Mutating a nanobody against hypoxanthine phosphoribosyltransferase

The target is hypoxanthine phosphoribosyltransferase from Phycisphaerae.

Target sequence: MPLCPYNEFMRQDIERILIDRETIARRITELGREIVDQLGTIEDDGLILVPIMTGSITFVADLMRELPIRMRIGLVTASSYPGTSTTSQGVDLQGMHLPESLDGRHILIIDDILDSGRTIQRVRSEIEARSPSSIQSCVLLRKKIPSAMETPCEYVGFDIDNEFVVGYGLDFDDYYRNLPDIGVLREEIIRSALADDAS

Starting nanobody, numbered sequentially along the chain: EVQLVESGGGLVQPGGSLTLSCAASGFDVSAEIMAWYRQAPGKKRELVAAIVSTGSIDYMDSVKGRFTISRDNAKNSVYLQMNSLRAEDTAVYYCARLARSNLRPDSWGQGTLVTVSS

All structures and binding outcomes here are computed predictions, and none has been measured.

Q: In the binder, A50 rests on target L194, L103 lies against target F172, A193 and L194, and D106 shares a backbone hydrogen bond with target G83. Does A50F/L103F/D106N improve predicted binding?

A: No, it is a large regression. The mutant cannot be placed reliably on the target. Two added rings may crowd the area around target L194, but no single mutation can be blamed.

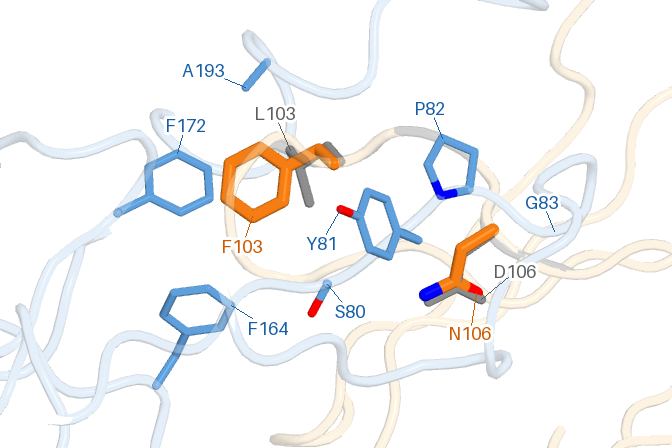
L103F and D106N laid onto the starting pose near target G83, F172 and A193, with old side chains gray, new ones orange and target residues blue. In every panel, a dashed line is a polar contact in that particular model; the text goes by what most predictions agree on, which may be fewer bonds.

Q: S30R/L103M/P105T changes that same leucine, along with S30, whose backbone bonds to target N162, and P105, which grazes target P82 and G83. Is the result predicted to be a stronger or weaker binder?

A: Weaker. No dependable pose emerges, so there are no contacts to explain why.

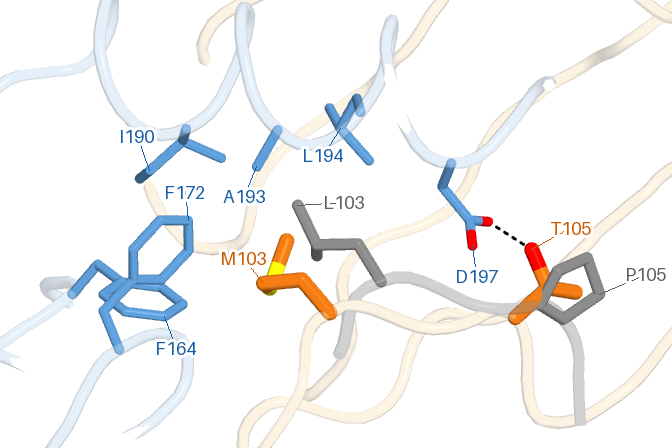
L103M and P105T with target F164, F172, I190 and L194.

Q: Binder S56 sits against target E187. Does S56R weaken or strengthen the modelled grip?

A: It weakens it. An arginine beside a glutamate could form a salt bridge, but this mutant's placement is uncertain and the cause stays open.

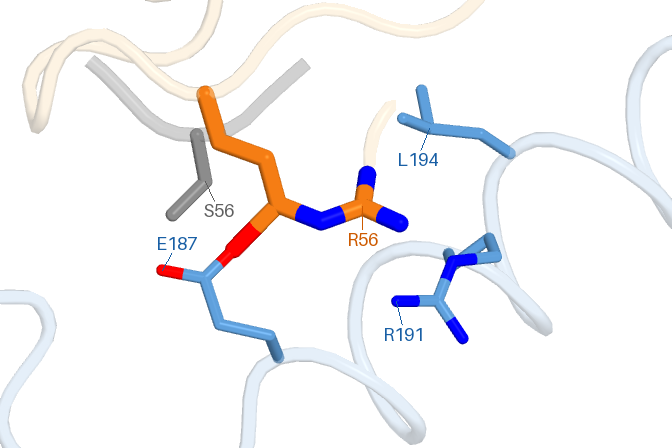
S56R with target E187, R191 and L194.

Q: Binder G55 has no stable contact, S56 touches target E187, and D58 touches target R191. Should I expect G55Y/S56R/D58F to leave binding intact, or change it?

A: Expect a large change for the better, and this mutant becomes the parent sequence. The pose shifts. Y55 meets target E163, while R56 forms a salt bridge with target E15, bonds to the backbone of L185 and leans on E187. F58 lies across target E187, I190, R191 and L194. Elsewhere, binder V52 gains target L194, and T54 bonds to target N162 as S30 lets go of it.

The phenyl ring plausibly suits the nonpolar parts of this target helix. Since S56R alone scores worse, any benefit from it seems to depend on the accompanying mutations.

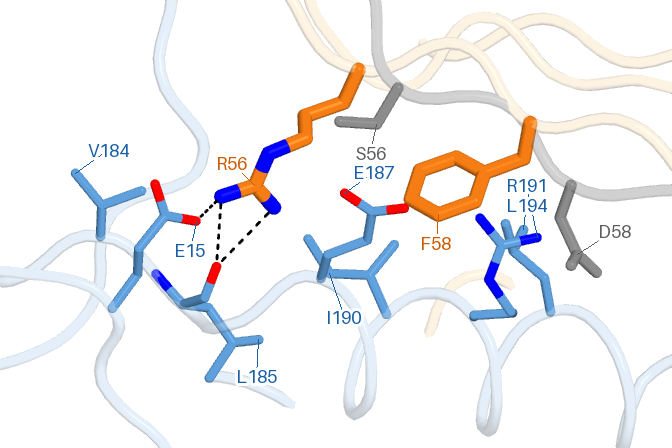
S56R and D58F with target E15, L185, E187, I190, R191 and L194.

Q: Binder F58 now covers that helix, S101 pairs backbones with target D173, and N102 brushes target F172, D173 and A193. Does F58W/S101Y/N102S tend to improve or spoil predicted binding?

A: It spoils it badly. Y101 keeps the backbone bond, but W58 loses target E187 and I190, and binder V52 and L103 lose target L194 and F164, respectively. Tryptophan may be too bulky here, though the other mutations could share the blame.

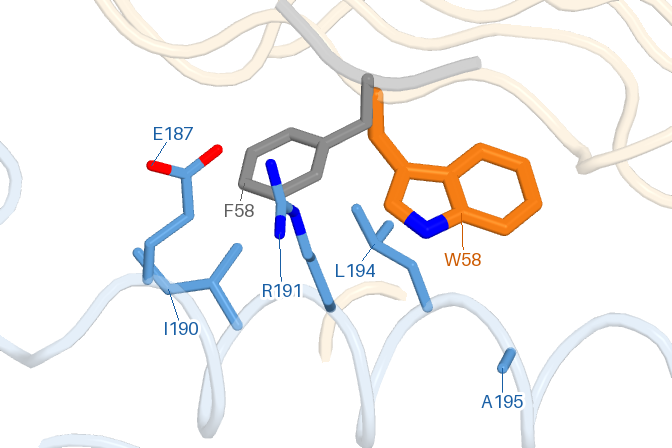
F58W with target E187, I190, R191 and L194.

Q: What is the predicted binding outcome of S101I alone, at the serine whose backbone bonds to target D173?

A: A reduction. The bond survives, and binder D28 even gains contact with target S147, so the contacts do not explain the loss. A branched side chain may suit this loop less well.

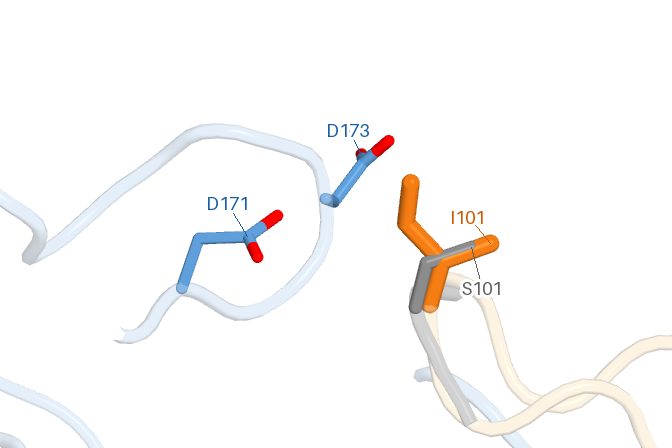
S101I with target D171 and D173.

Q: Binder Y55 touches target E163, R100 rests on target F164 and bonds to the backbones of V165 and D171, and R104 has no regular partner. Does Y55R/R100L/R104A represent an improvement in predicted binding?

A: No, it is a major regression. R55 gains a salt bridge with target E163 and A104 a backbone bond to target D197, but L100 only skims the surface. Leucine cannot replace arginine's side-chain hydrogen bonds, a likely cost that this triple mutant does not isolate.

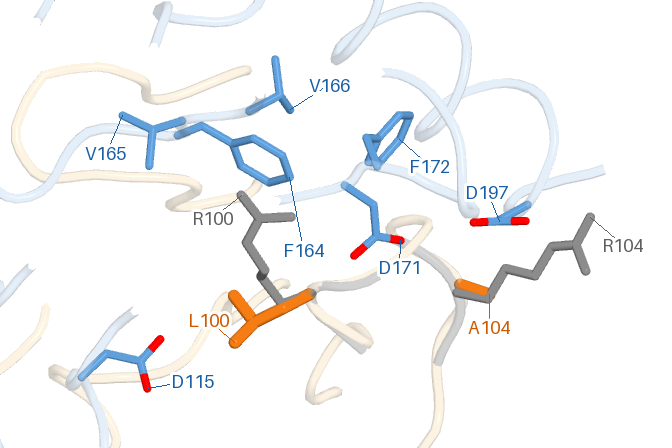
R100L and R104A with target F164, V165, D171 and D197.

Q: Binder F58 contacts target E187, I190, R191 and L194. With F58Y, would you expect a stronger or weaker binder?

A: Weaker, by prediction. Y58 reaches the same residues, but binder V52 loses target L194 and L103 loses target F164. Accommodating the hydroxyl may loosen the neighboring hydrophobic packing.

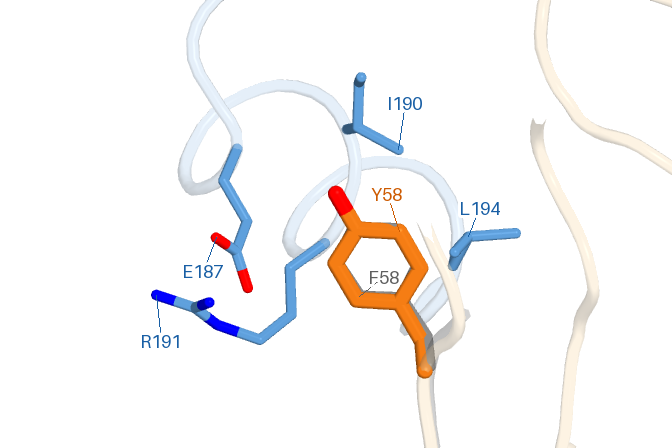
F58Y with target E187, I190, R191 and L194.

Q: Binder R104 makes no lasting contact with the target. Does R104G loosen or tighten the modelled grip?

A: It loosens it. G104 gains a backbone bond to target D197, while binder V52 slips off target L194. Glycine may make the CDR3 loop too flexible, so even a residue without a steady partner can matter.

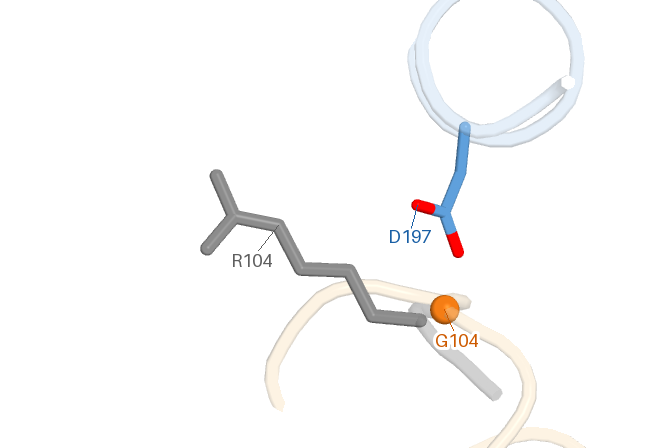
R104G with target D197.

Q: F58W/Y59N/L98M replaces the ring on the target helix, plus Y59 and L98, which lightly touch target R191 and L194, respectively. Should I expect binding to hold or change?

A: Expect a large change for the worse. W58 again keeps only target R191 and L194, N59 has no stable contact, and M98 stays marginal. The repeated pattern suggests that tryptophan fits poorly, although it is not tested alone.

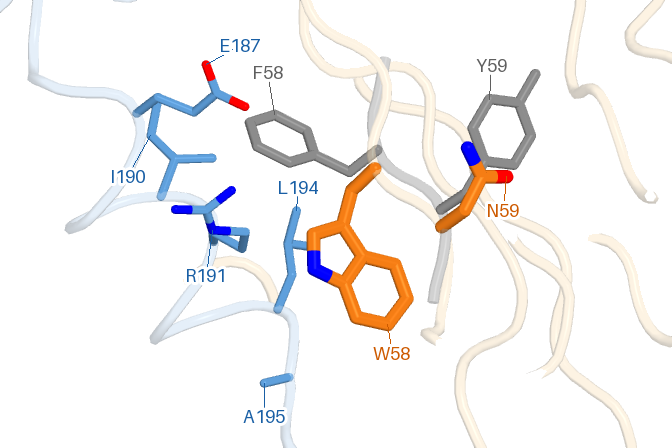
F58W and Y59N with target E187, I190, R191 and L194.

Q: Binder E32 forms a salt bridge with target R118, R100 engages target F164, V165 and D171, and P105 has no firm contact. Does E32L/R100I/P105E help or harm computed binding?

A: It harms it greatly, leaving no trustworthy pose. Nonpolar side chains at 32 and 100 cannot make the former salt bridge and hydrogen bonds, and removing proline may also reshape the loop.

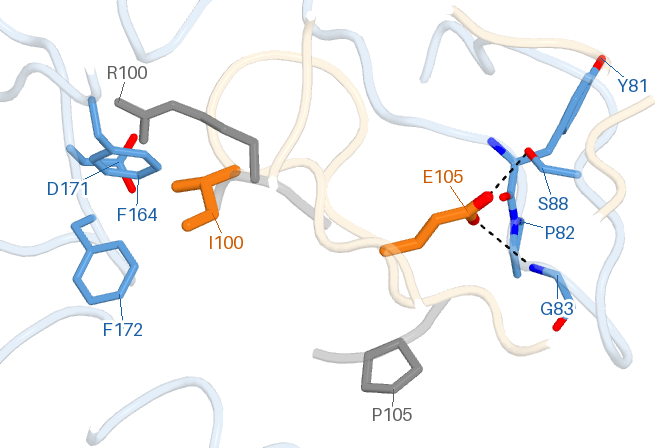
R100I and P105E with target P82, G83, F164 and D171.

Q: Binder L103 nestles among target F164, F172, I190, A193 and L194. What is the predicted outcome of L103F?

A: No meaningful shift, and the parent sequence keeps leucine. F103 touches the same residues, so this hydrophobic patch appears to accept a ring without rewarding it.

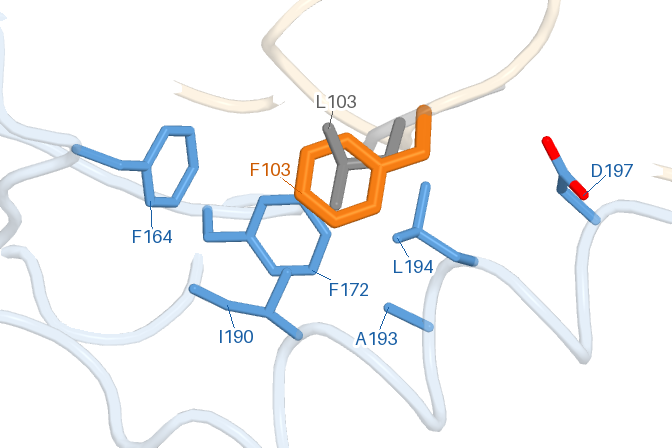
L103F with target F164, F172, I190, A193 and L194.

Q: Does S101P, at the backbone link to target D173, improve predicted binding?

A: No, it is a large regression. The link is still modelled, so the contacts offer no explanation. Proline restricts backbone angles and may strain the loop beside binder R100.

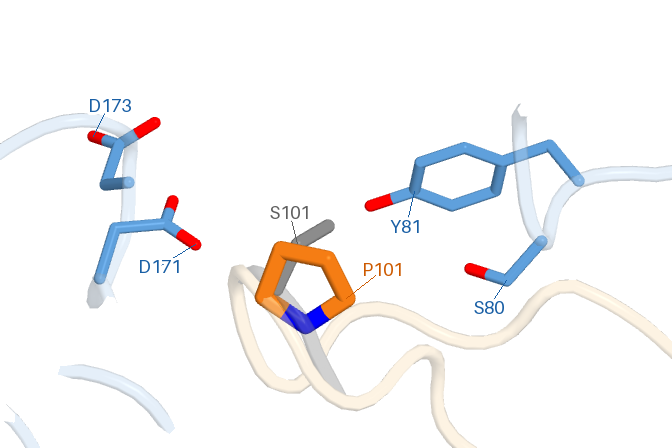
S101P with target S80, Y81, D171 and D173.

Q: Binder T54 bonds to target N162, R56 holds target E15, L185 and E187, and R100 holds target F164, V165 and D171. Would T54S/R56K/R100W be predicted to bind more strongly or more weakly?

A: Far more weakly. S54 loses its bond, K56 merely grazes target E163, and W100 keeps only target F164. The missing polar interactions probably matter together, and in this mutant even serine and lysine fail to reproduce their close relatives' contacts.

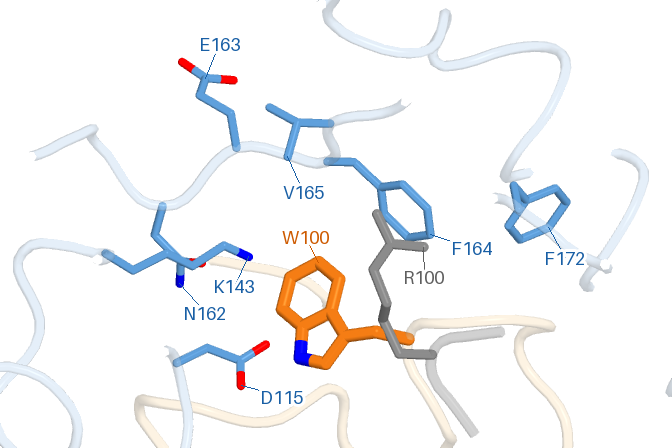
R100W with target D115, F164, V165 and F172.

Q: I33F/R56S/F58Y changes I33, which sits on target F164, along with the salt bridge to target E15 and the ring on the target helix. Does it weaken or strengthen the computed grip?

A: It weakens it sharply. F33 stays on target F164, S56 makes only a hydrogen bond to target E187, and Y58 loses target E187 and I190. Serine's short reach probably adds to the cost already seen for F58Y.

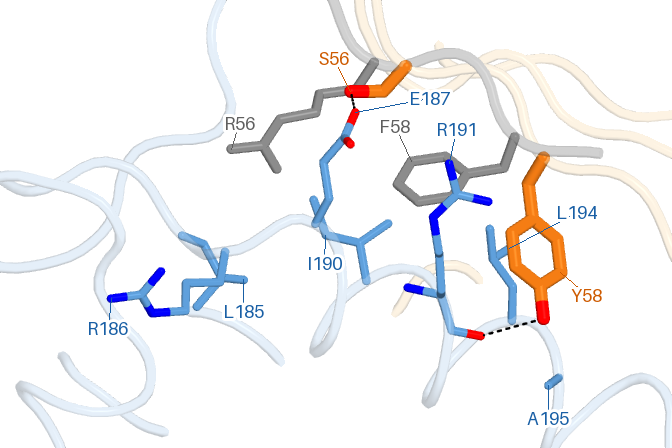
F58Y and R56S with target L185, E187, I190, R191 and L194.

Q: Binder S53 leans on target N162, F58 on the target helix, and S101 pairs with target D173. Should S53G/F58Y/S101G leave predicted binding intact, or change it?

A: Change it, for the worse. G53 hardly reaches target N162, binder T54 loses its bond there, and Y58 covers less of the helix, while G101 keeps the backbone bond. F58Y is unfavorable alone, so the glycines' share is unclear.

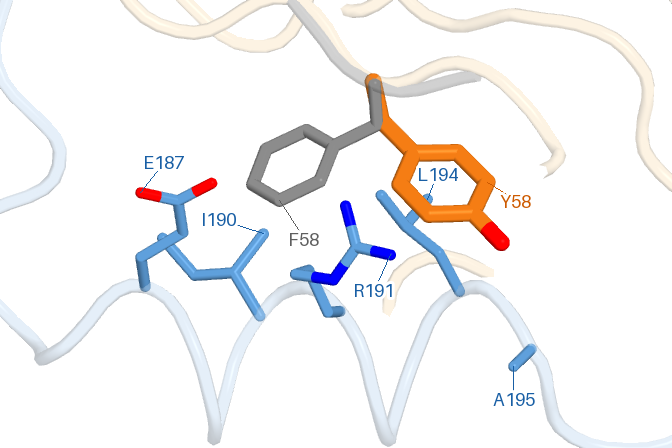
F58Y with target E187, I190, R191, L194 and A195.

Q: Binder V52 fits against target F164, I190 and L194. Does V52E tend to improve or spoil modelled binding?

A: It spoils it severely. E52 retains only target F164, binder R56 loses target L185 and E187, and binder R100 sits near the like charge of target K143. Placing a carboxylate in a hydrophobic patch is the likely cause.

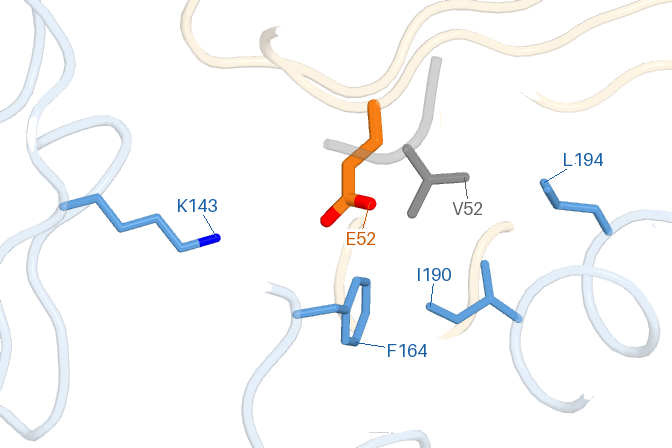
V52E with target K143, F164, I190 and L194.

Q: Binder S30 only brushes target I145. What is the predicted binding outcome of S30D?

A: An improvement, and the mutant becomes the parent sequence. D30 settles against target I145, P146 and S147, with hydrogen bonds to both the backbone and side chain of S147. Binder D28 also bonds to that serine, though L103 loses target F164. Aspartate probably suits this spot because the start of a helix offers free backbone NH groups.

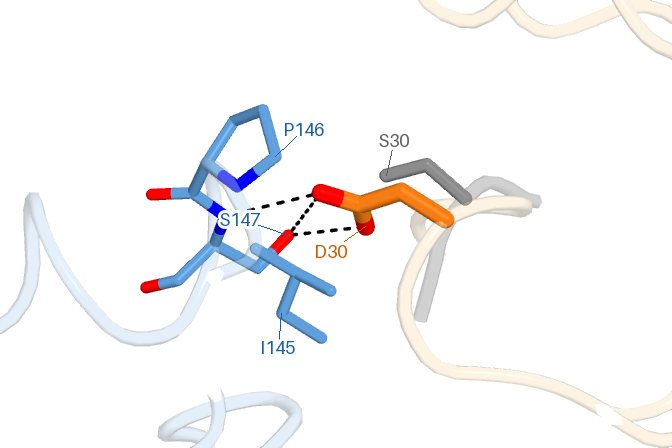
S30D with target I145, P146 and S147.

The best design overall carries S30D/G55Y/S56R/D58F and is predicted to bind far better than the start, with a confidently modelled interface.

Final sequence: EVQLVESGGGLVQPGGSLTLSCAASGFDVDAEIMAWYRQAPGKKRELVAAIVSTYRIFYMDSVKGRFTISRDNAKNSVYLQMNSLRAEDTAVYYCARLARSNLRPDSWGQGTLVTVSS

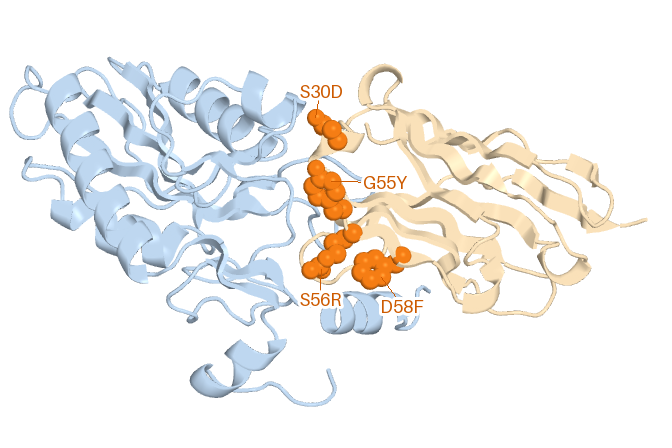
The whole final complex, with the target pale blue, the binder pale orange and the side chains that differ from the start as orange spheres.

The predictions favor a binder that covers target F164, F172 and the helix bearing I190 and L194 with hydrophobic side chains: valine at binder position 52, phenylalanine at 58, and leucine or phenylalanine at 103. Around this patch they favor aspartate at 30 for target S147. On the evidence of combined mutations, they also favor arginine at 100 for the backbones of target V165 and D171, and arginine at 56 for target E15 and L185, when accompanied by binder Y55 and F58.

They disfavor a negative charge at binder position 52, tyrosine and probably tryptophan at 58, isoleucine or proline in place of S101, and glycine in place of R104. Every mutant with a hydrophobic replacement for R100 is also predicted to be far worse, so that arginine is best kept.